An exposed β-sheet sets a binder an awkward chemical problem: it offers no deep pocket, and its greasy side chains lie among charged ones. A partner has to cover the former while giving the latter something to replace the water they lose. The sheet in question belonged to the allosteric (dimerisation) domain of an actinomycete 2-isopropylmalate synthase, LeuA.

The target had this sequence: MAVTDWRVSAAPDGGHRFVCGPDTGDGVREAEGEGSGPLPACVAALSRAGIDVTILDFREHATRGDGDSEAVAYVECRSGGVTAWDVGLDASGQAASVRALLAAVHRVR

The starting design, a helical minibinder of 82 residues, read: SNEEDAKILKDIKQILERMLNRGGKGVALDVAQQIKEIVIVDFKLRPGPSEEVAKLIDENLKLADIAIEKLKKIEAAEKANN

Predicted complex (target, then binder):
């Protein structure tokens, strides 16, 4: 995924805030957004950076590994009439979701 | 639990079916392969599935193989047109 310097935190109103760093060489500038969850916050940040993305599908589950549980997220998105799926894995469900979304967005650009 | 596993496998099945219904458009081969690996590692290789879970695992693996084969054909066709 081209956008690797990002974080999600609590927003003042009880929602979520997504922030990514400066341009990392794939044209995405510093952006921030807020929403009711990590994915809506990320979508809002992308929109402010000029990237309009619609989430078409989202599923998640925990792995049932030996004690190193991870979250798996599956995201389908659309931008500019192009759709893509991708998968994200992380110990945090929020991070797995954001990783999946950003990976899918990279495919539709 | 087996109930939780069945629920997850039904979600994965719907994802694979959605990929196939879109004719593989917007799906990378490596993504379909990664989903197959998740089904194998997180479910197939684990002991003690119920009959329902075992059936869902087999169904998901068959769907993943169909998706992978379709995506390989799409990639081959795209290269031939370029």
């Amino acid at each position: 995924m081209a956008v690797t310097d990002w974080r999600v935190s609590a927003a003042p109103d009880g929602g979520h805030r997504f922030v990514c760093g400066p341009d990392t060489g794939d044209g995405v500038r510093e952006a921030e957004g807020e929403g009711s969850g990590p994915l809506p916050a990320c979508v809002a940040a992308l929109s402010r950076a000029g990237i309009d993305v619609t989430i078409l599908d989202f599923r998640e589950h925990a792995t049932r590994g030996d004690g190193d549980s991870e979250a798996v997220a599956y995201v389908e998105c659309r931008s500019g009439g192009v759709t893509a799926w991708d998968v994200g894995l992380d110990a945090s469900g929020q991070a797995a979701s954001v990783r999946a979304l950003l990976a899918a967005v990279h495919r539709v650009r | 639990s087996n109930e939780e596993d069945a629920k997850i496998l039904k979600d994965i099945k719907q994802i694979l079916e959605r990929m196939l219904n879109r004719g593989g458009k917007g799906v990378a081969l490596d993504v379909a392969q990664q989903i197959k690996e998740i089904v194998i590692v997180d479910f197939k290789l684990r002991p003690g599935p119920s009959e329902e879970v075992a059936k869902l695992i087999d169904e998901n693996l068959k769907l993943a193989d169909i998706a992978i084969e379709k995506l390989k054909k799409i990639e081959a066709a795209e290269k031939a047109n370029n």

All structures here were computer models, and every effect on binding was a prediction drawn from them, not a measurement.

The binder laid its first two helices across the sheet. Its Ile15, Met19, Ile35 and Ile38 covered the patch around the target's Tyr74 and Trp85, and its loop residue Gly26 made a backbone hydrogen bond with Trp85. Salt bridges joined binder Asp11 to target Arg59, binder Arg18 to target Asp57 and Glu76, binder Arg22 to that same glutamate, and binder Asp30 to target Arg107. Each step changed the binder and was compared with the parent, meaning the best design up to then.

The first step, Asn2→Gln, left predicted binding about the same. Neither amide, at the beginning of helix 1, kept up any contact with the target, so the extra methylene had little to act on.

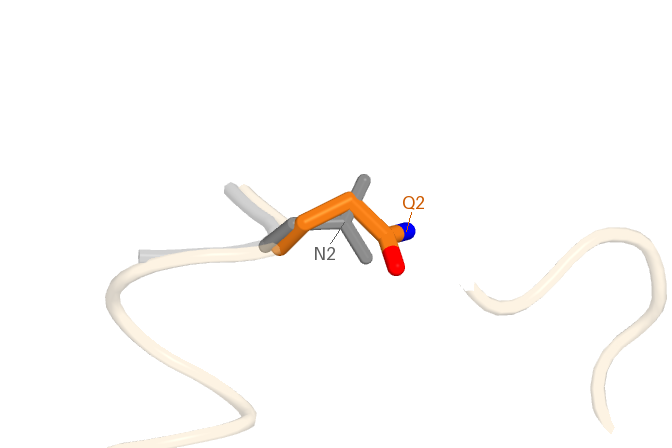
Asn2→Gln, with no target residue near enough to draw; close-ups show the old side chain in gray, the new one in orange and target residues in blue. Here and below, any dashes link polar atoms that lie close in one sampled model; the discussion ignores those that don't recur across predictions.

With Ile12→Thr + Arg18→Tyr, the binder was predicted to bind more weakly. Position 12 only grazed the target before and after. Arg18, however, gave up its salt bridges to the target's Asp57 and Glu76, while the tyrosine hydrogen-bonded to target Thr83 and lay against Ala84 and Trp85. Binder Arg22 also lost its bridge, and Ile15 and Met19 lost some packing. Leaving the acidic pair without partners probably outweighed the new contacts, although the two changes were not tested separately.

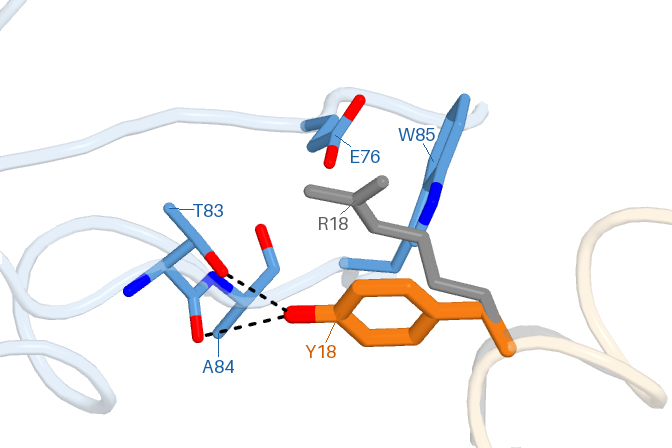
Arg18→Tyr near target Glu76, Thr83, Ala84 and Trp85, with the old binder laid onto the new pose.

Ile15→Thr + Lys25→Thr was predicted to bind far more weakly. Ile15 had nestled against the target's Arg59, Tyr74 and Trp85; the smaller, polar threonine hydrogen-bonded to target His61 instead. Position 25 went from brushing target Thr83 to a backbone hydrogen bond with Arg107. The pose shifted, and binder Asp11 lost its salt bridge. Removing a central hydrophobic side chain was a plausible cause, but the loop change may have contributed.

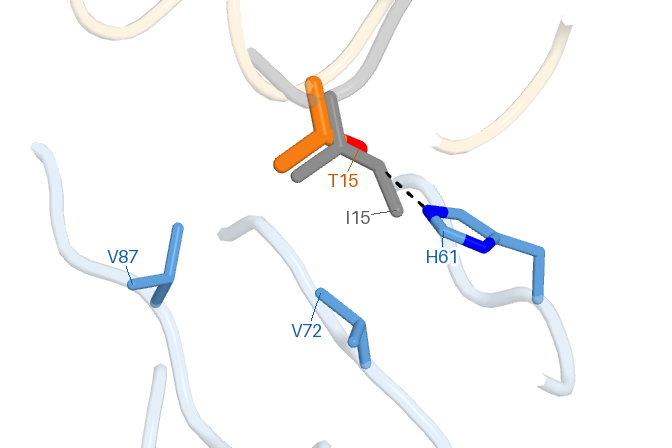
Ile15→Thr near target His61, Val72 and Val87, with the old binder laid onto the new pose.

Leu16→Phe + Lys79→Ala was predicted to bind more tightly, and became the parent. Neither binder position, in helices 1 and 3 respectively, had steady contact with the target before or after. Yet binder Val31 now packed against target Trp85, and binder Ile35 against target Val87. The pair may have adjusted how the helices sat together, seating helix 2 better; neither change could be credited alone.

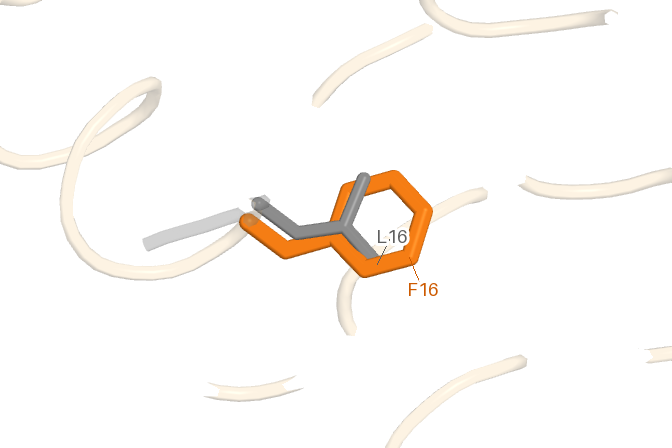
Leu16→Phe, with no target residue close enough to draw.

Arg46→Glu made no appreciable difference to predicted binding. This loop arginine had rested against the target's Arg64. An acid might seem a natural partner there, but the glutamate formed no lasting contact, and an opposite charge without a pairing apparently offered little. Elsewhere, binder Arg18 picked up packing on target Trp85.

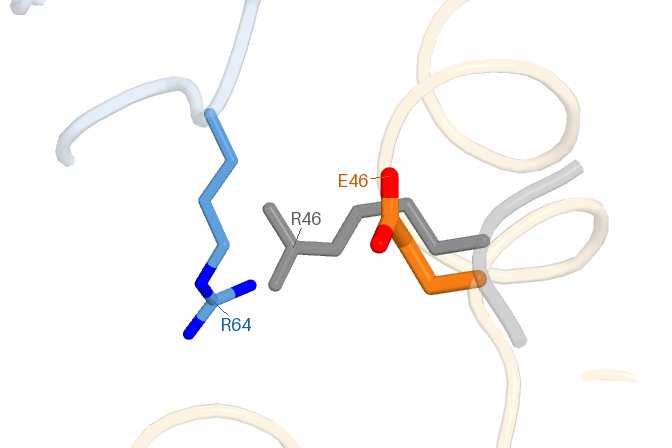
Arg46→Glu beside target Arg64.

After Ile35→Trp, predicted binding was far weaker. The isoleucine on helix 2 had fitted against the target's Tyr74 and Val87, whereas the variant could not be placed with confidence. Its contacts were therefore unknown, but an indole was probably too bulky for the space between helix and sheet.

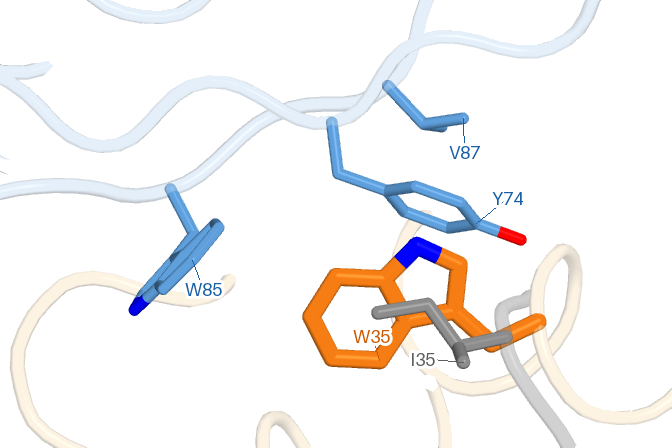
Ile35→Trp with target Tyr74, Trp85 and Val87.

The next step, Gln14→Leu + Lys44→Leu, was predicted to bind more weakly. Gln14 had hydrogen-bonded to the target's Arg59, which leucine could not do; it merely skimmed that residue and Asp57. Position 44 had no steady contact in either form. Binder Arg18 lost packing on target Asp57, as did binder Val31 on target Trp85. A hydrocarbon may have suited this charged margin poorly, though the changes shared the result.

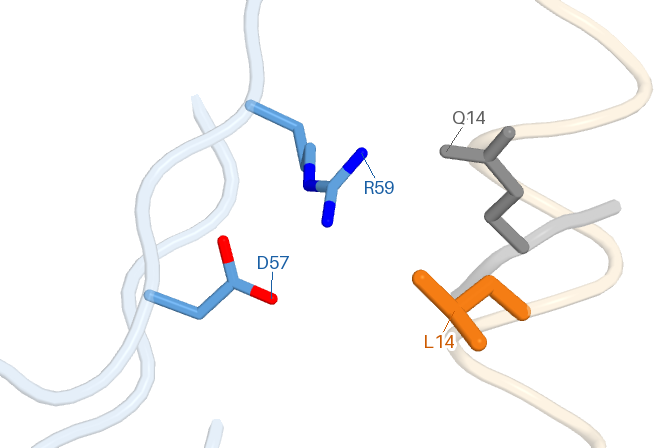
Gln14→Leu beside target Asp57 and Arg59.

Ser1→Phe gave a design predicted to bind far more weakly. Neither residue at the binder's N-terminus held on to the target. Binder Val31 lost its packing on target Trp85, but the contacts did not account for so large an effect.

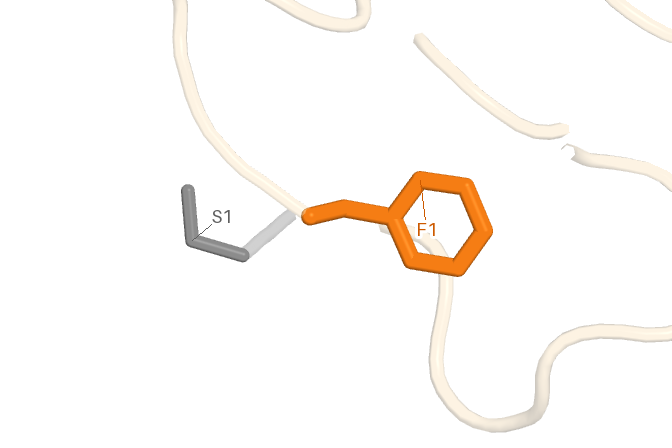
Ser1→Phe, with no target residue within drawing distance.

Gly24→Leu was predicted to bind more tightly and was carried forward into the new parent. The position lay in the loop between helices 1 and 2, with no steady target contact either way. Binder Arg18 gained packing on target Trp85, but that had also happened with Arg46→Glu, to no benefit. Replacing a flexible glycine may have steadied the loop that presented Gly26 to the sheet, though the contacts left the reason open.

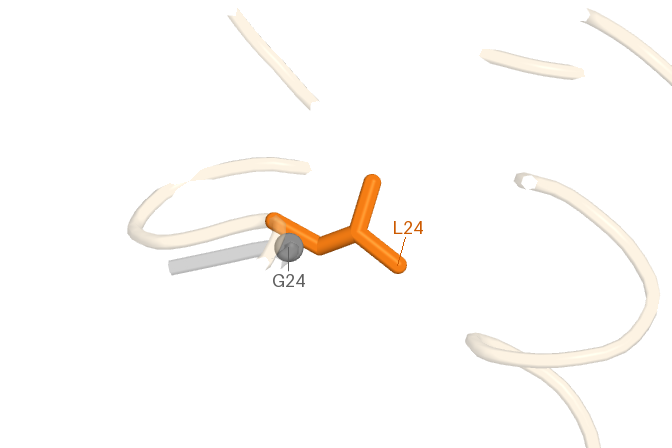
Gly24→Leu, with no target residue close enough to be shown.

For Gln14→Lys + Ala32→Val, predicted binding hardly moved. The lysine traded a hydrogen bond to the target's Arg59 for packing against it, despite their like charges, while position 32 remained out of steady contact. Binder Ile38 slipped off target Tyr74. The glutamine's hydrogen bond thus seemed dispensable, at least in this combination, so its loss alone was an unlikely explanation for the earlier leucine variant.

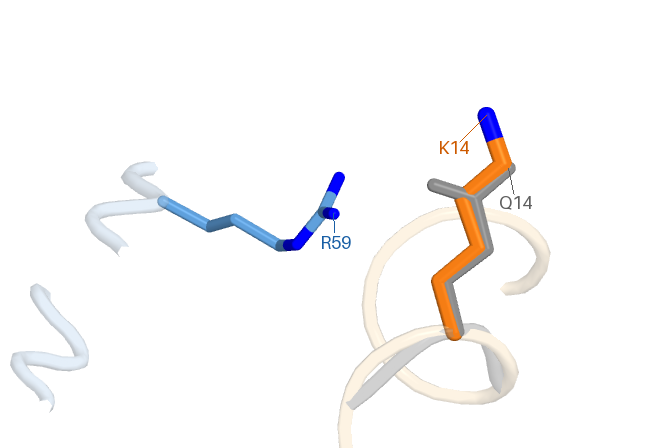
Gln14→Lys next to target Arg59.

Asp42→Glu was predicted to bind about as tightly as the parent. Both acids, late in helix 2, leaned on the target's Thr63, so the added length altered little. Binder Arg46 gained a hydrogen bond to the backbone of target Arg64 without evident reward.

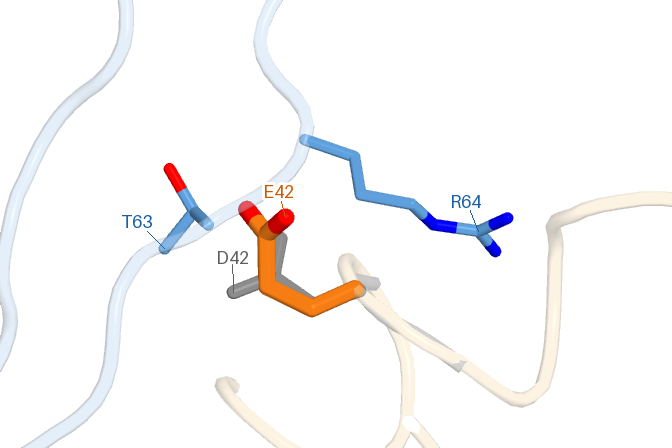
Asp42→Glu with target Thr63 and Arg64.

Ile15→Met likewise left the binding prediction level. Methionine kept the isoleucine's packing on the target's Arg59, Tyr74 and Trp85, and binder Val27 came onto Trp85 as Arg18 left it. Set beside the threonine variant, this suggested that the position needed hydrophobic reach more than a particular branched shape.

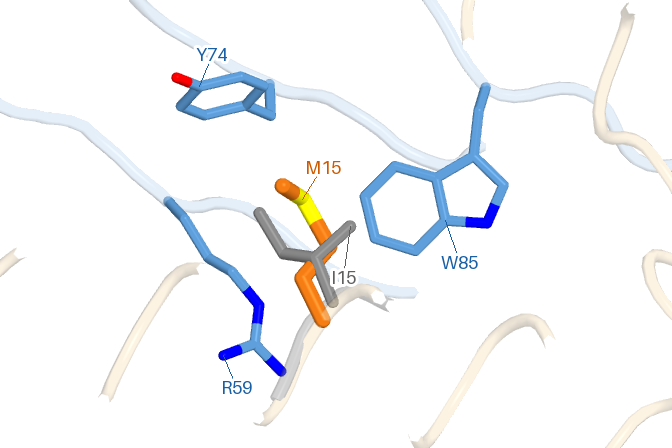
Ile15→Met among target Arg59, Tyr74 and Trp85.

Gln34→Pro had little effect on predicted binding. The glutamine's contact with target Val87 disappeared, while binder Ile38 gained one with target Val72. Proline lacks a backbone amide hydrogen and usually disturbs a helix, so the tolerance shown in helix 2 deserved caution.

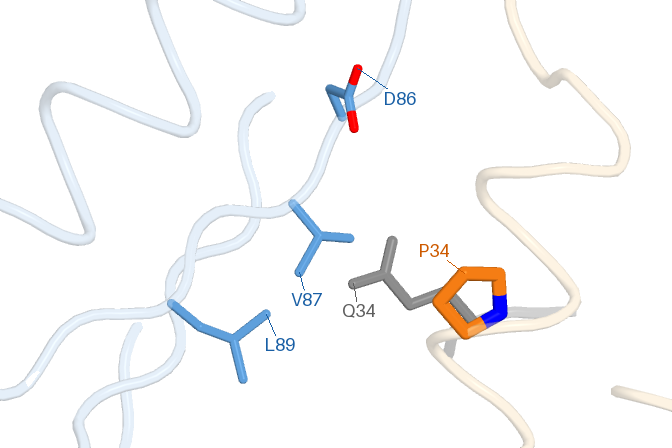
Gln34→Pro near target Asp86, Val87 and Leu89.

The variant carrying Asp11→Phe + Arg18→Phe was predicted to bind far more weakly. No reliable pose emerged. In the parent, Asp11 had paired with the target's Arg59, and Arg18 with its Asp57 and Glu76. Phenyl rings could supply none of those salt bridges, which probably mattered, though the loss could not be divided between the two.

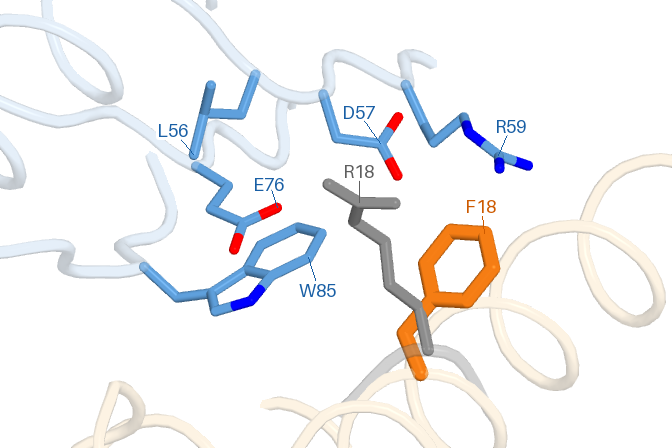
Arg18→Phe with target Leu56, Asp57, Arg59, Glu76 and Trp85, the variant laid onto the earlier design's pose.

With Asp42→Val, predicted binding held steady. Valine packed on the target's Thr63 as aspartate had, suggesting that the contact did not depend on charge. Binder Arg46 gained a hydrogen bond to that threonine's backbone, and binder Ile38 lost touch with target Tyr74.

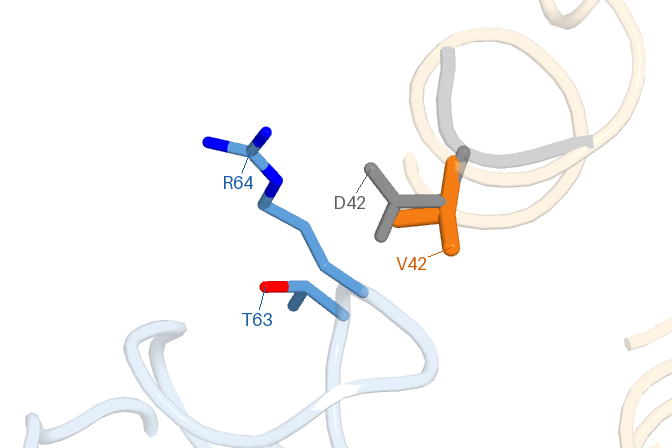
Asp42→Val beside target Thr63 and Arg64.

Arg46→Gln was predicted to bind much as the parent did. Packing against the target's Arg64 dwindled to a glancing touch. With positive, negative and neutral side chains all faring alike, this loop position seemed to contribute little.

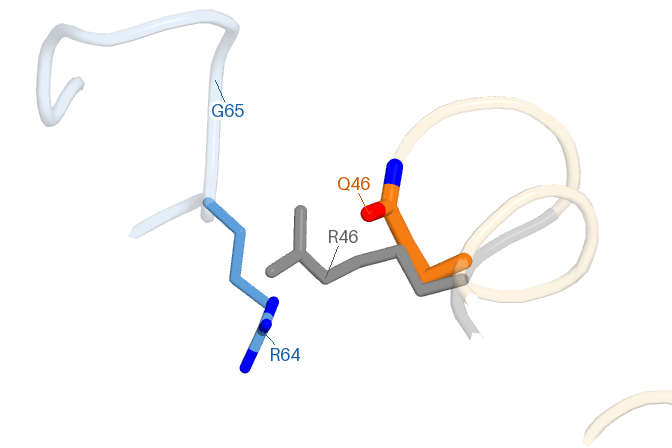
Arg46→Gln near target Arg64 and Gly65.

Lys25→Glu + Asp42→Ile produced no clear shift in predicted binding. Glutamate, like lysine, only brushed the target's Thr83 and Trp85, so the charge reversal had little to act on. Isoleucine kept the packing on target Thr63, and binder Ile38 again lost contact with target Tyr74.

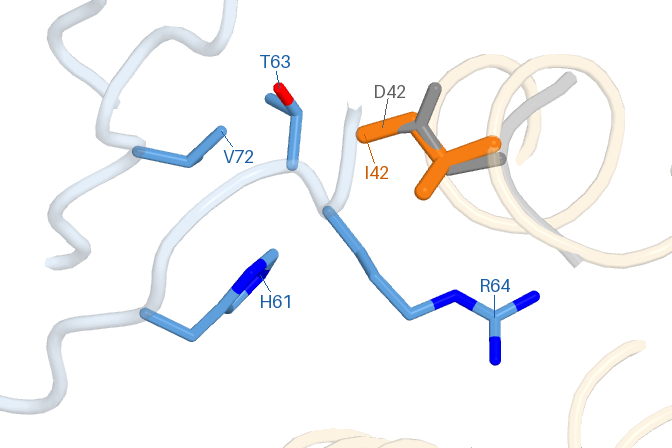
Asp42→Ile with target His61, Thr63, Arg64 and Val72.

The best design overall carried Leu16→Phe + Gly24→Leu + Lys79→Ala. It had a confidently modelled interface and was predicted to bind far more tightly than the start, although none of its changed residues steadily touched the target.

Its sequence was: SNEEDAKILKDIKQIFERMLNRGLKGVALDVAQQIKEIVIVDFKLRPGPSEEVAKLIDENLKLADIAIEKLKKIEAAEAANN

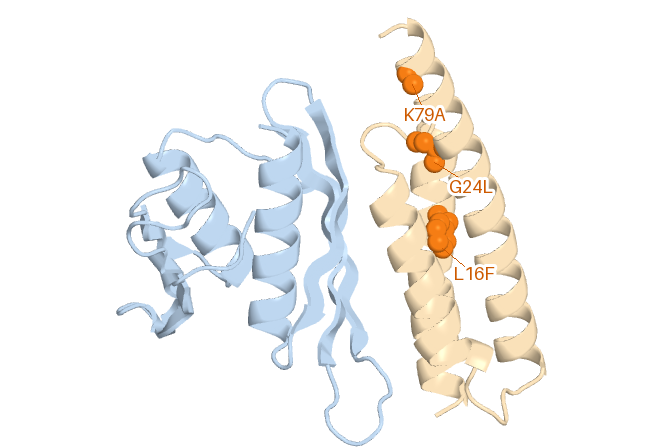
The whole final complex, with the target in pale blue, the binder in pale orange and side chains differing from the start as orange spheres.

The predictions favored a hydrophobic center of moderate bulk over the target's Tyr74, Trp85 and Val87: isoleucine or methionine at binder position 15, and isoleucine at 35. Around it they favored matched charges, with binder Asp11 facing target Arg59 and binder Arg18 facing target Asp57 and Glu76, although those two were only changed in combinations. Binder Met19, Arg22, Gly26, Asp30 and Val31 also held the modelled interface but were never varied. Positions 42 and 46 accepted varied chemistry, and the gains came indirectly, from Phe16 with Ala79 and from Leu24. The predictions argued against tryptophan at 35, phenylalanine at the N-terminus and, less cleanly, threonine at 15, leucine at 14 and aromatic rings in place of the salt-bridging residues.